# Designing a minibinder for the repressor YtrA

The target was the HTH-type transcriptional repressor YtrA from Planctomycetaceae, possibly a single domain of it.

Target sequence: MFFQIESGSGVPIFEQICRQVKYAIAQGSFKPGDLLPSVRELAGTLAVNANTIARSYRELQREGIVISVRGTGMEITKEAKTICVKERKRLAQENLTSVLAEAQASELSESEVRTWMDREIRRLWK

Starting minibinder: DDDDDIIIIFFFRKNEKGKTFFVAFRFDRDGNLLGLNVAALGGDESLREEVERLRRRLREKVERKGSKAIFRELRRKARLSR

The predicted pose of the binder on its target:
């Protein structure tokens, strides 16, 4: 599982970290009870400001994805996968809606869109 | 830090005993390597030698293949470039 963070992308680094952690949980790369690297460990390894990592972890905790474990760090909650999978599905649905709206506005016919979508679905769900 | 367009590619790797390591490559936008870090999850000192062996192996791979080739390979694996 490979993650990418880009400081010039226009998305704050703390938000990119949150997205990557949520994605990893949704895919099963992190499990309930797993510990995230400490703020210090992750900041040091990524060479990113510790406050940025701390903000990312605070946001994940507020969403119920991690909890603070006394003297140890941040632990993935039992609810984390359900939350992250639900959010990922919602985002995928929103993206599909946006793409379809753009296609309609771009003079693609309904039959053209249906044909393209069917091809892509067959390619991805083989 | 006054870096423009830093790209960080990182991943987690388990050994055969289930211990987790994380690896981070830092590049500029042109694919020049700015840094390579390896750590064991939780700072487990018993894994210190394995961390150093992995770091050395990765440095040797970068020296052998070149920073830009590694950059392209890692970006392809990350699939974060749209």
């Amino acid at each position: 599982m490979f993650f990418q963070i880009e400081s010039g992308s226009g998305v704050p680094i703390f938000e990119q970290i949150c997205r990557q952690v949520k994605y990893a949980i949704a895919q099963g790369s992190f499990k309930p009870g797993d510990l995230l690297p400490s703020v210090r460990e992750l900041a040091g390894t990524l060479a990113v400001n510790a406050n940025t990592i701390a903000r990312s972890y605070r946001e994940l905790q507020r969403e119920g994805i991690v909890i603070s474990v006394r003297g140890t760090g941040m632990e993935i909650t039992k609810e984390a996968k359900t939350i992250c999978v639900k959010e990922r599905k919602r985002l995928a649905q929103e993206n599909l809606t946006s793409v379809l709206a753009e296609a309609q506005a771009s003079e693609l016919s309904e039959s053209e869109v249906r044909t393209w979508m069917d091809r892509e679905i067959r390619r991805l769900w083989k | 830090d006054d870096d423009d367009d830093i790209i960080i590619i990182f991943f987690f790797r388990k050994n055969e005993k289930g211990k987790t390591f994380f690896v981070a490559f830092r590049f500029d936008r042109d694919g020049n390597l700015l840094g390579l870090n390896v750590a064991a999850l939780g700072g487990d000192e018993s894994l210190r030698e394995e961390v150093e062996r992995l770091r050395r192996r990765l440095r040797e791979k970068v020296e052998r293949k070149g920073s830009k080739a590694i950059f392209r390979e890692l970006r392809r694996k990350a699939r974060l470039s749209r």

All structures and changes in binding described here were computed, not measured.

## Strand 1 and the binder's C-terminal end

The first candidate, F11M+R82E, was disfavored by the calculation. On binder strand 1, Met11 lay against target Phe2 as Phe11 had, but without an aromatic ring. At the C terminus, Arg82 had only grazed target Gln4, whereas Glu82 rested on target Tyr23 and formed backbone hydrogen bonds with Tyr23 and Arg88. Either replacement could have caused the loss, and the starting design remained the parent sequence.

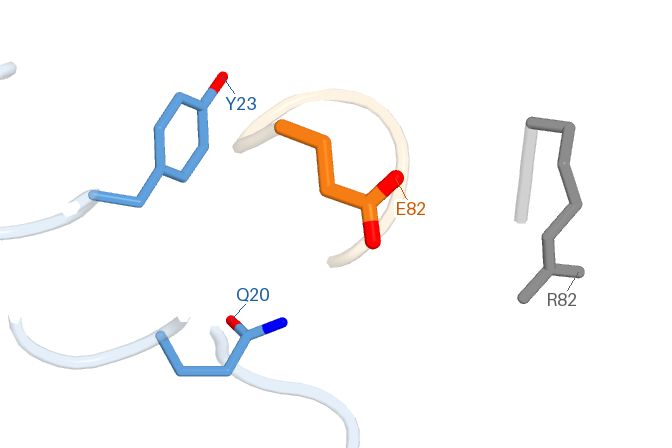
R82E near target Gln20 and Tyr23, with the old binder overlaid on the new pose; old side chains are gray, new ones orange and target residues blue. Throughout, dashed lines are the polar contacts of just the one model drawn; the text follows the consensus of the predictions, so the two can differ.

With F10Y+L74H, predicted binding was essentially unchanged. Tyr10 preserved the backbone pairing of strand 1 with target Phe3 and the packing on Phe3, Ile5 and Leu46, and it added a hydrogen bond to Gln20. In binder helix 2, His74 took over the contact of Leu74 with target Phe2. The extra hydrogen bond brought no net benefit in this pair, which was not kept.

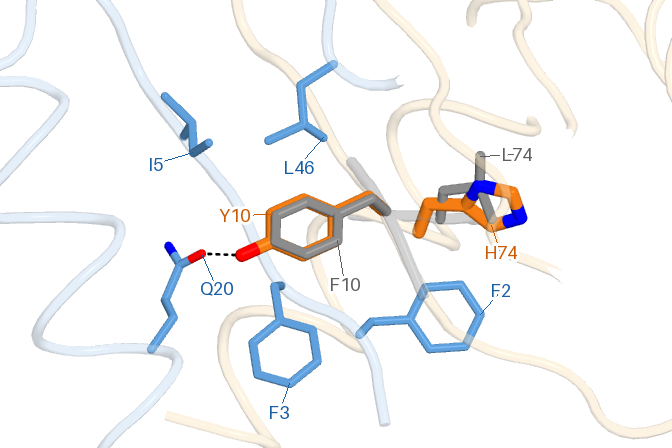
F10Y+L74H with target Phe2, Phe3, Ile5, Gln20 and Leu46.

F10L produced a large predicted loss, and the complex could no longer be modelled with confidence. Since tyrosine had been tolerated, the hydrophobic patch formed by target Phe3, Ile5 and Leu46 probably needed a broad aromatic ring that leucine could not supply.

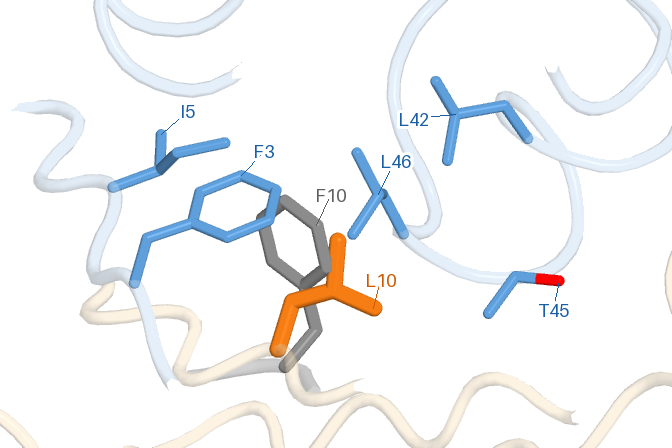
F10L with target Phe3, Ile5, Leu42, Thr45 and Leu46.

Computed binding went up with F11Y, which became the parent sequence. Tyr11 packed against target Phe2 just as phenylalanine had, while binder Phe10 lost its contact with target Ile5. The replacement kept the ring and added a polar hydroxyl, but the contacts did not explain the gain.

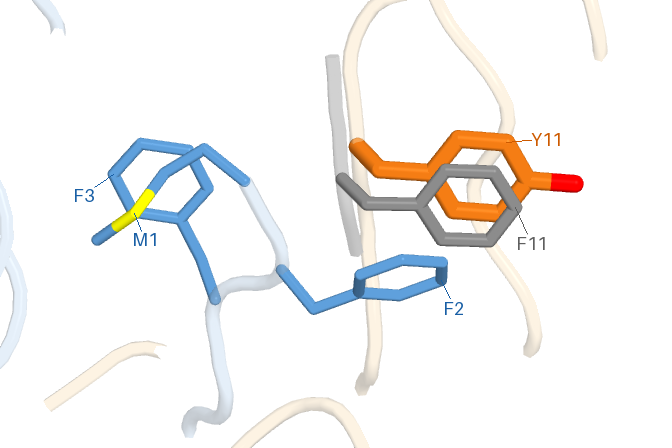
F11Y beside target Met1, Phe2 and Phe3.

The predicted effect of A78I, in helix 2, was negative. Ala78 had sat against target Phe2, and the larger isoleucine also reached Gln4. However, binder Ile9 lost its packing on Gln4, and binder Ser81 lost its hold on target Met1 and the Phe2 backbone. The branched side chain may have crowded a place where alanine let the helix lie close.

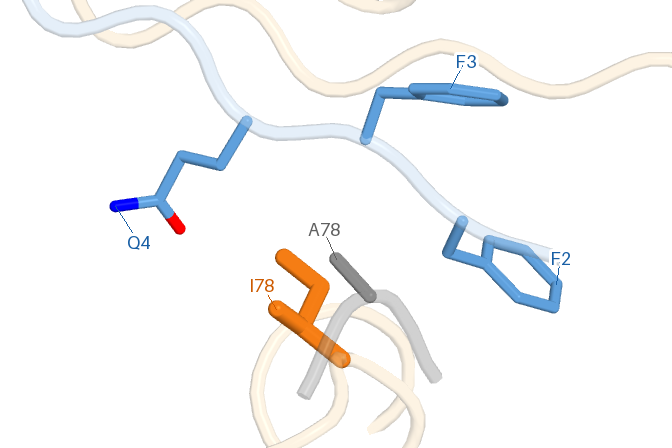
A78I with target Phe2, Phe3 and Gln4.

## Around target Pro37 and along strand 1

F22W, on binder strand 2, reduced predicted binding. Phe22 had touched target Pro37, Glu41 and Thr45, whereas tryptophan touched Pro37 and Leu42. Binder Phe12 also came away from Pro37, and binder Ala24 from target Leu46, suggesting that the bulky indole disturbed the packing around it.

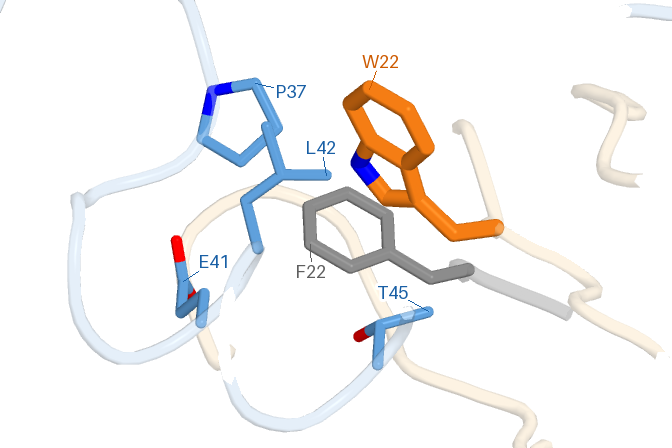
F22W among target Pro37, Glu41, Leu42 and Thr45.

The calculation also disfavored L41N. From a binder loop, Leu41 had packed on target Pro37, but asparagine merely brushed Leu35, Leu36, Pro37 and Glu41 of the target. A short polar amide was probably a poor partner for the nonpolar proline ring.

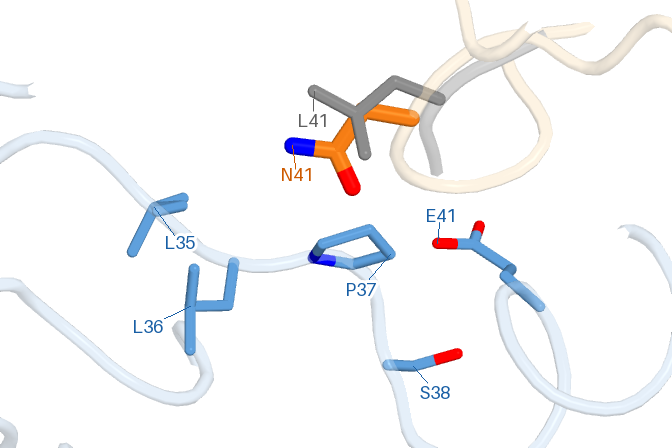
L41N near target Leu35, Leu36, Pro37, Ser38 and Glu41.

Computed binding fell sharply with Y11I. Tyr11 had rested on target Phe2, but isoleucine gave no reliable model of the complex. Although isoleucine generally suits strands, this result and the earlier methionine candidate suggested that Phe2 was better matched by another aromatic ring.

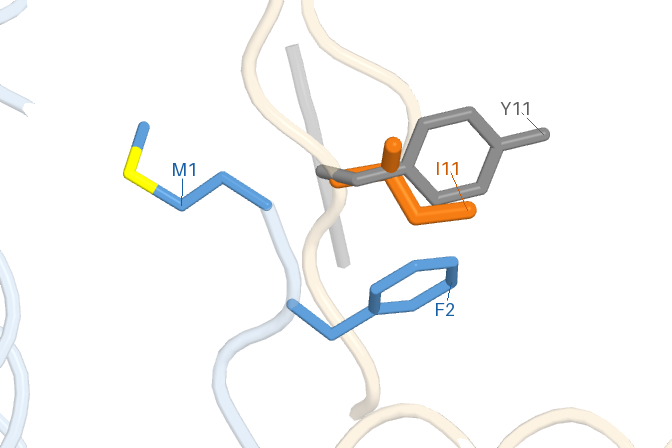
Y11I beside target Met1 and Phe2.

I6V+R82Q gave a predicted gain and became the parent sequence. In the loop before strand 1, Val6 kept the backbone hydrogen bonds that Ile6 had made to target Ser7. Arg82 had only skimmed target Gln27 and Arg88 in the parent, whereas Gln82 packed on Tyr23. Removing a positive charge near Arg88 may have helped, but neither replacement was tested alone, and Glu82 had reached Tyr23 in a disfavored pair.

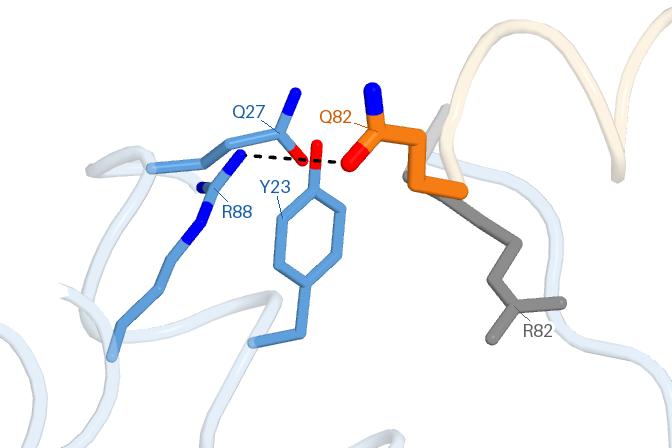
R82Q with target Tyr23, Gln27 and Arg88.

For F12M+R26M, the predicted effect was strongly negative. On strand 1, Phe12 had spanned target Phe3, Phe30 and Pro37; methionine kept Phe30 and reached Met1 but gave up Phe3 and Pro37. On strand 2, Met26 retained the arginine's contact with target Ala47 and added Leu46. Binder residues 22, 24 and 78 also lost packing. The missing ring was a plausible cause, though the two replacements could not be separated.

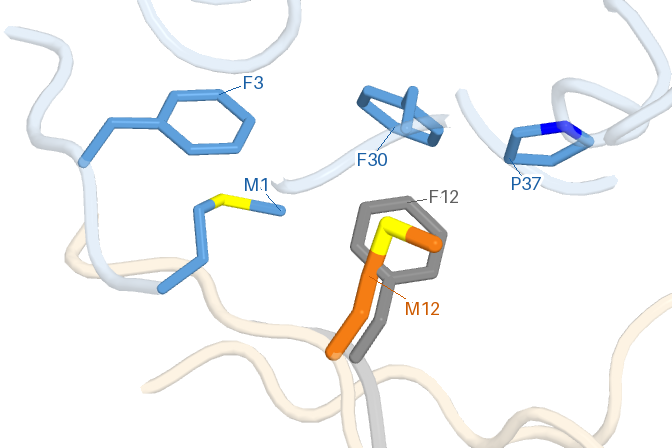
F12M with target Met1, Phe3, Phe30 and Pro37.

## Strands 2 and 3 and the surrounding surface

R26E on its own caused a large predicted loss. Arg26 had lain against target Ala47, which glutamate scarcely reached. The shorter side chain or its negative charge, added to a binder with an already acidic N terminus, may have been responsible.

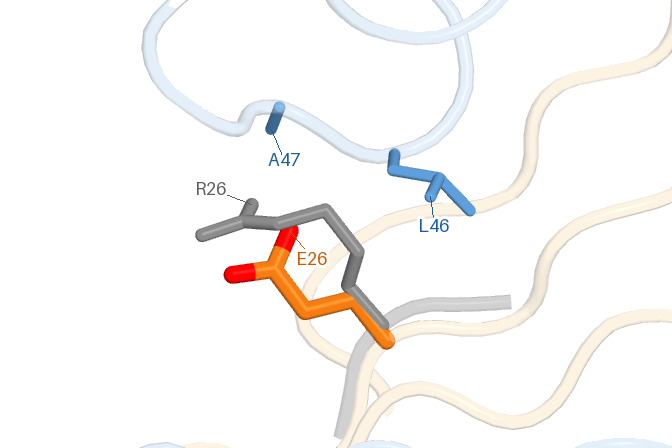
R26E near target Leu46 and Ala47.

A39R, on binder strand 3, made little difference to computed binding and was not kept. Alanine had been at the fringe of target Thr45, and arginine extended to Glu41. The opposite charges looked complementary, but the model showed packing without a salt bridge.

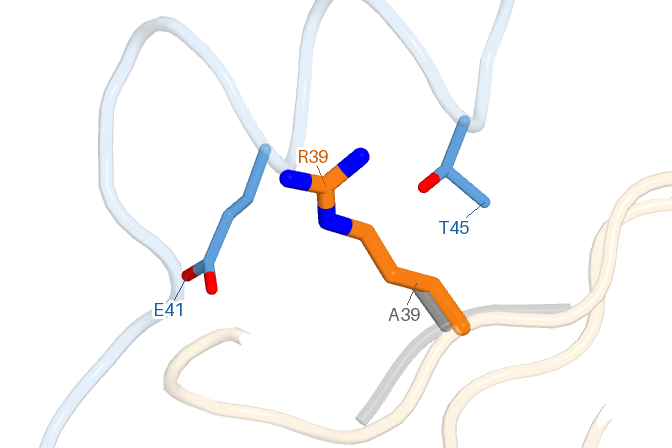
A39R with target Glu41 and Thr45.

Predicted binding was greatly reduced by V6N, although Asn6 made the same backbone hydrogen bonds to target Ser7 as valine. The contacts therefore offered no explanation. Isoleucine and valine both favor an extended backbone, so asparagine may have weakened the entry into strand 1.

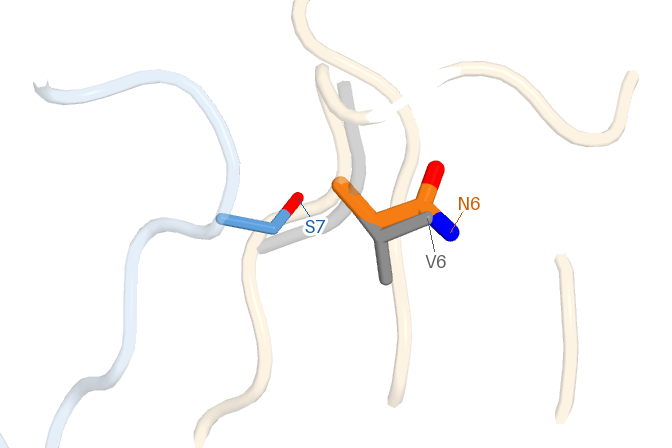
V6N beside target Ser7.

F22L was favored by the calculation and became the parent sequence. In the preceding model, Phe22 had contacted target Pro37, Glu41, Leu42 and Thr45. Leucine kept only Leu42 and Thr45, while binder Leu41 gained packing on target Glu41. Given the result with tryptophan, a smaller hydrophobic side chain seemed to fit better against this target helix, even though it touched less.

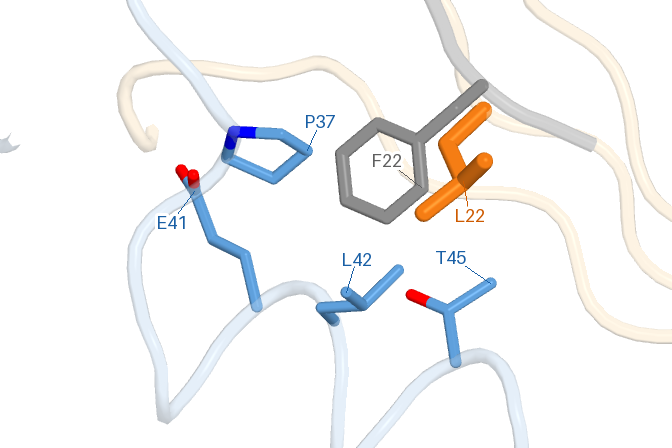
F22L among target Pro37, Glu41, Leu42 and Thr45.

E60R left predicted binding about the same and was not carried forward. Neither side chain made a lasting target contact from this position in binder helix 1, which probably explained why reversing the charge mattered so little.

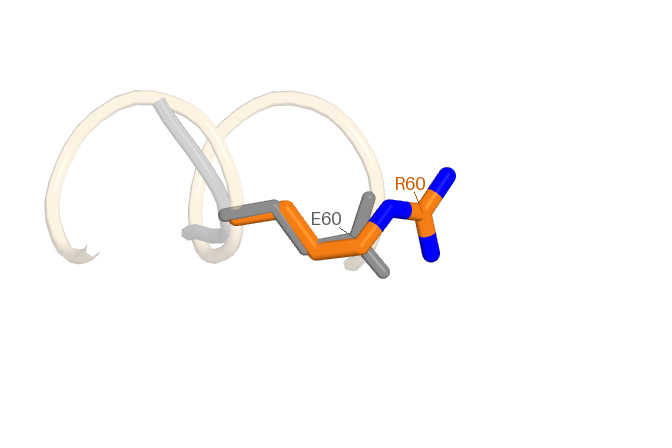
E60R, with no target residue close enough to be drawn.

Computed binding went down steeply with L22Y. Tyrosine touched target Pro37 but abandoned Leu42 and Thr45, and binder Leu41 lost its contact with target Glu41. Leucine had thus outperformed phenylalanine, and both had outperformed the larger tryptophan and tyrosine, consistent with a tight site that preferred a compact, nonpolar residue.

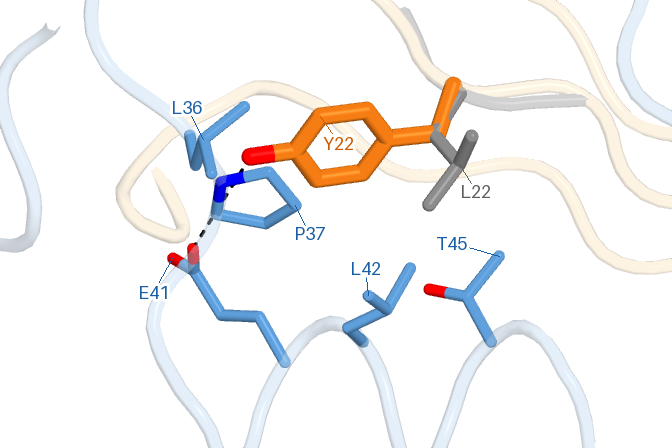
L22Y with target Leu36, Pro37, Glu41, Leu42 and Thr45.

The predicted effect of R29Y+G35Q was neutral, and the parent sequence stood. Tyrosine removed the salt bridge from binder loop residue Arg29 to target Glu6. On strand 3, Gln35 just reached target Ala47, where glycine had made no steady contact. Binder Arg26 meanwhile gained hydrogen bonds to the backbone of target Leu46 and Ala47, so the salt bridge was either dispensable or compensated.

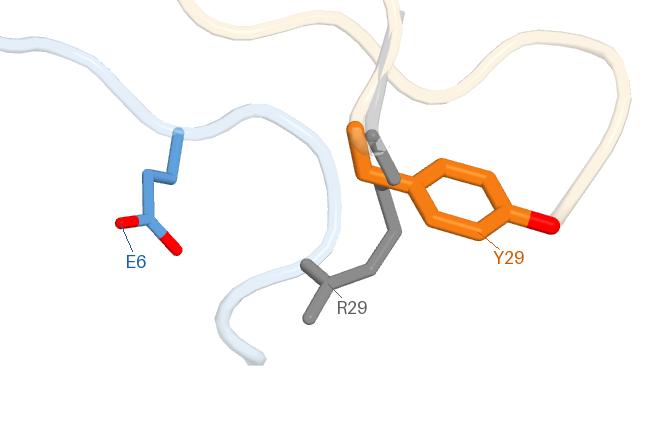
R29Y near target Glu6.

## The binder's N-terminal loop

With D4A, computed binding hardly moved. Aspartate and alanine both lay at the very edge of target Ser7, so this charge apparently contributed little, and the replacement was not kept.

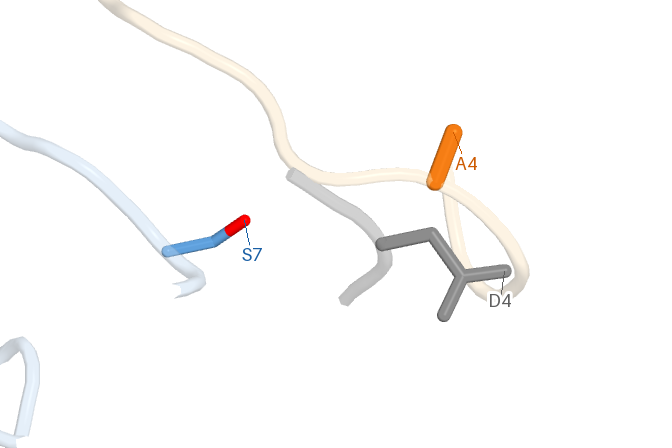
D4A near target Ser7.

D5N likewise left predicted binding unchanged and was not adopted. Asp5 had made only glancing contact with target Ser7 and Gly8. Asn5 formed a backbone hydrogen bond to Ser7, but binder Gln82 lost its own to target Arg88.

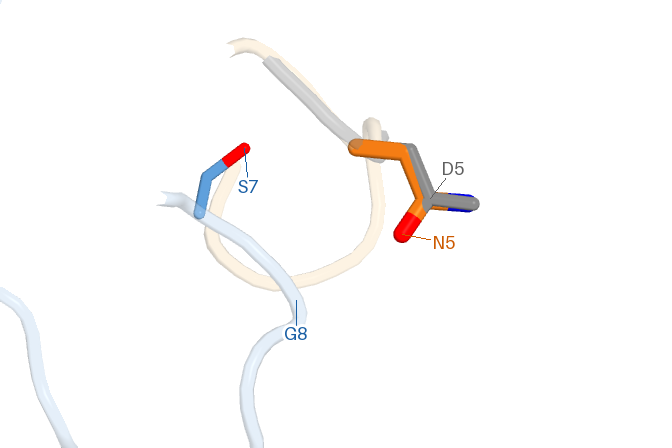
D5N with target Ser7 and Gly8.

## What the target wants from a binder

The best design carried I6V+F11Y+F22L+R82Q. Its interface was modelled with confidence, and its predicted binding was much better than that of the starting design.

Final sequence: DDDDDVIIIFYFRKNEKGKTFLVAFRFDRDGNLLGLNVAALGGDESLREEVERLRRRLREKVERKGSKAIFRELRRKARLSQ

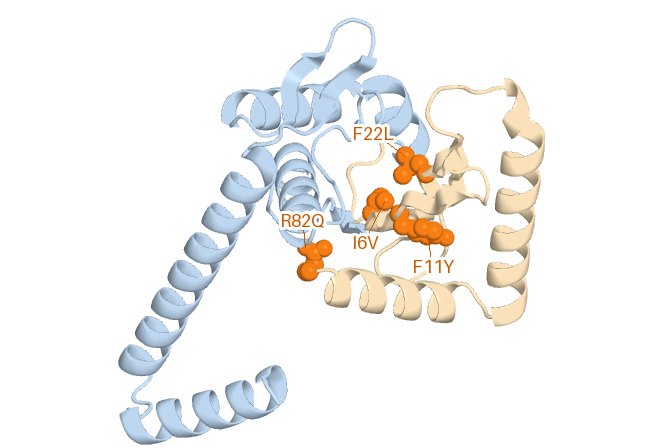
The final complex, with the target pale blue, the binder pale orange and the side chains that differ from the start as orange spheres.

The predictions favored a binder strand paired with the target's N-terminal strand, through backbone hydrogen bonds from binder Ile8 to target Ile5 and from binder Phe10 to target Phe3. Aromatic side chains suited this strand: phenylalanine or tyrosine at position 10 against target Phe3 and Leu46, tyrosine at 11 against Phe2, and probably phenylalanine at 12 against Phe3, Phe30 and Pro37. Valine or isoleucine suited position 6, at its entry.

Around that core, the calculation preferred leucine at binder position 22 against target Leu42 and Thr45, leucine at 41 against Pro37, arginine at 26 against Ala47, and a small alanine at 78 against Phe2. Glutamine at 82, beside target Tyr23, was favored as part of a pair.

The predictions argued against aliphatic residues at binder positions 10 and 11, large rings at 22, extra bulk at 78, asparagine at 6 or 41, and glutamate at 26. Replacements at the peripheral positions 4, 5, 29, 35, 39 and 60 had little predicted effect.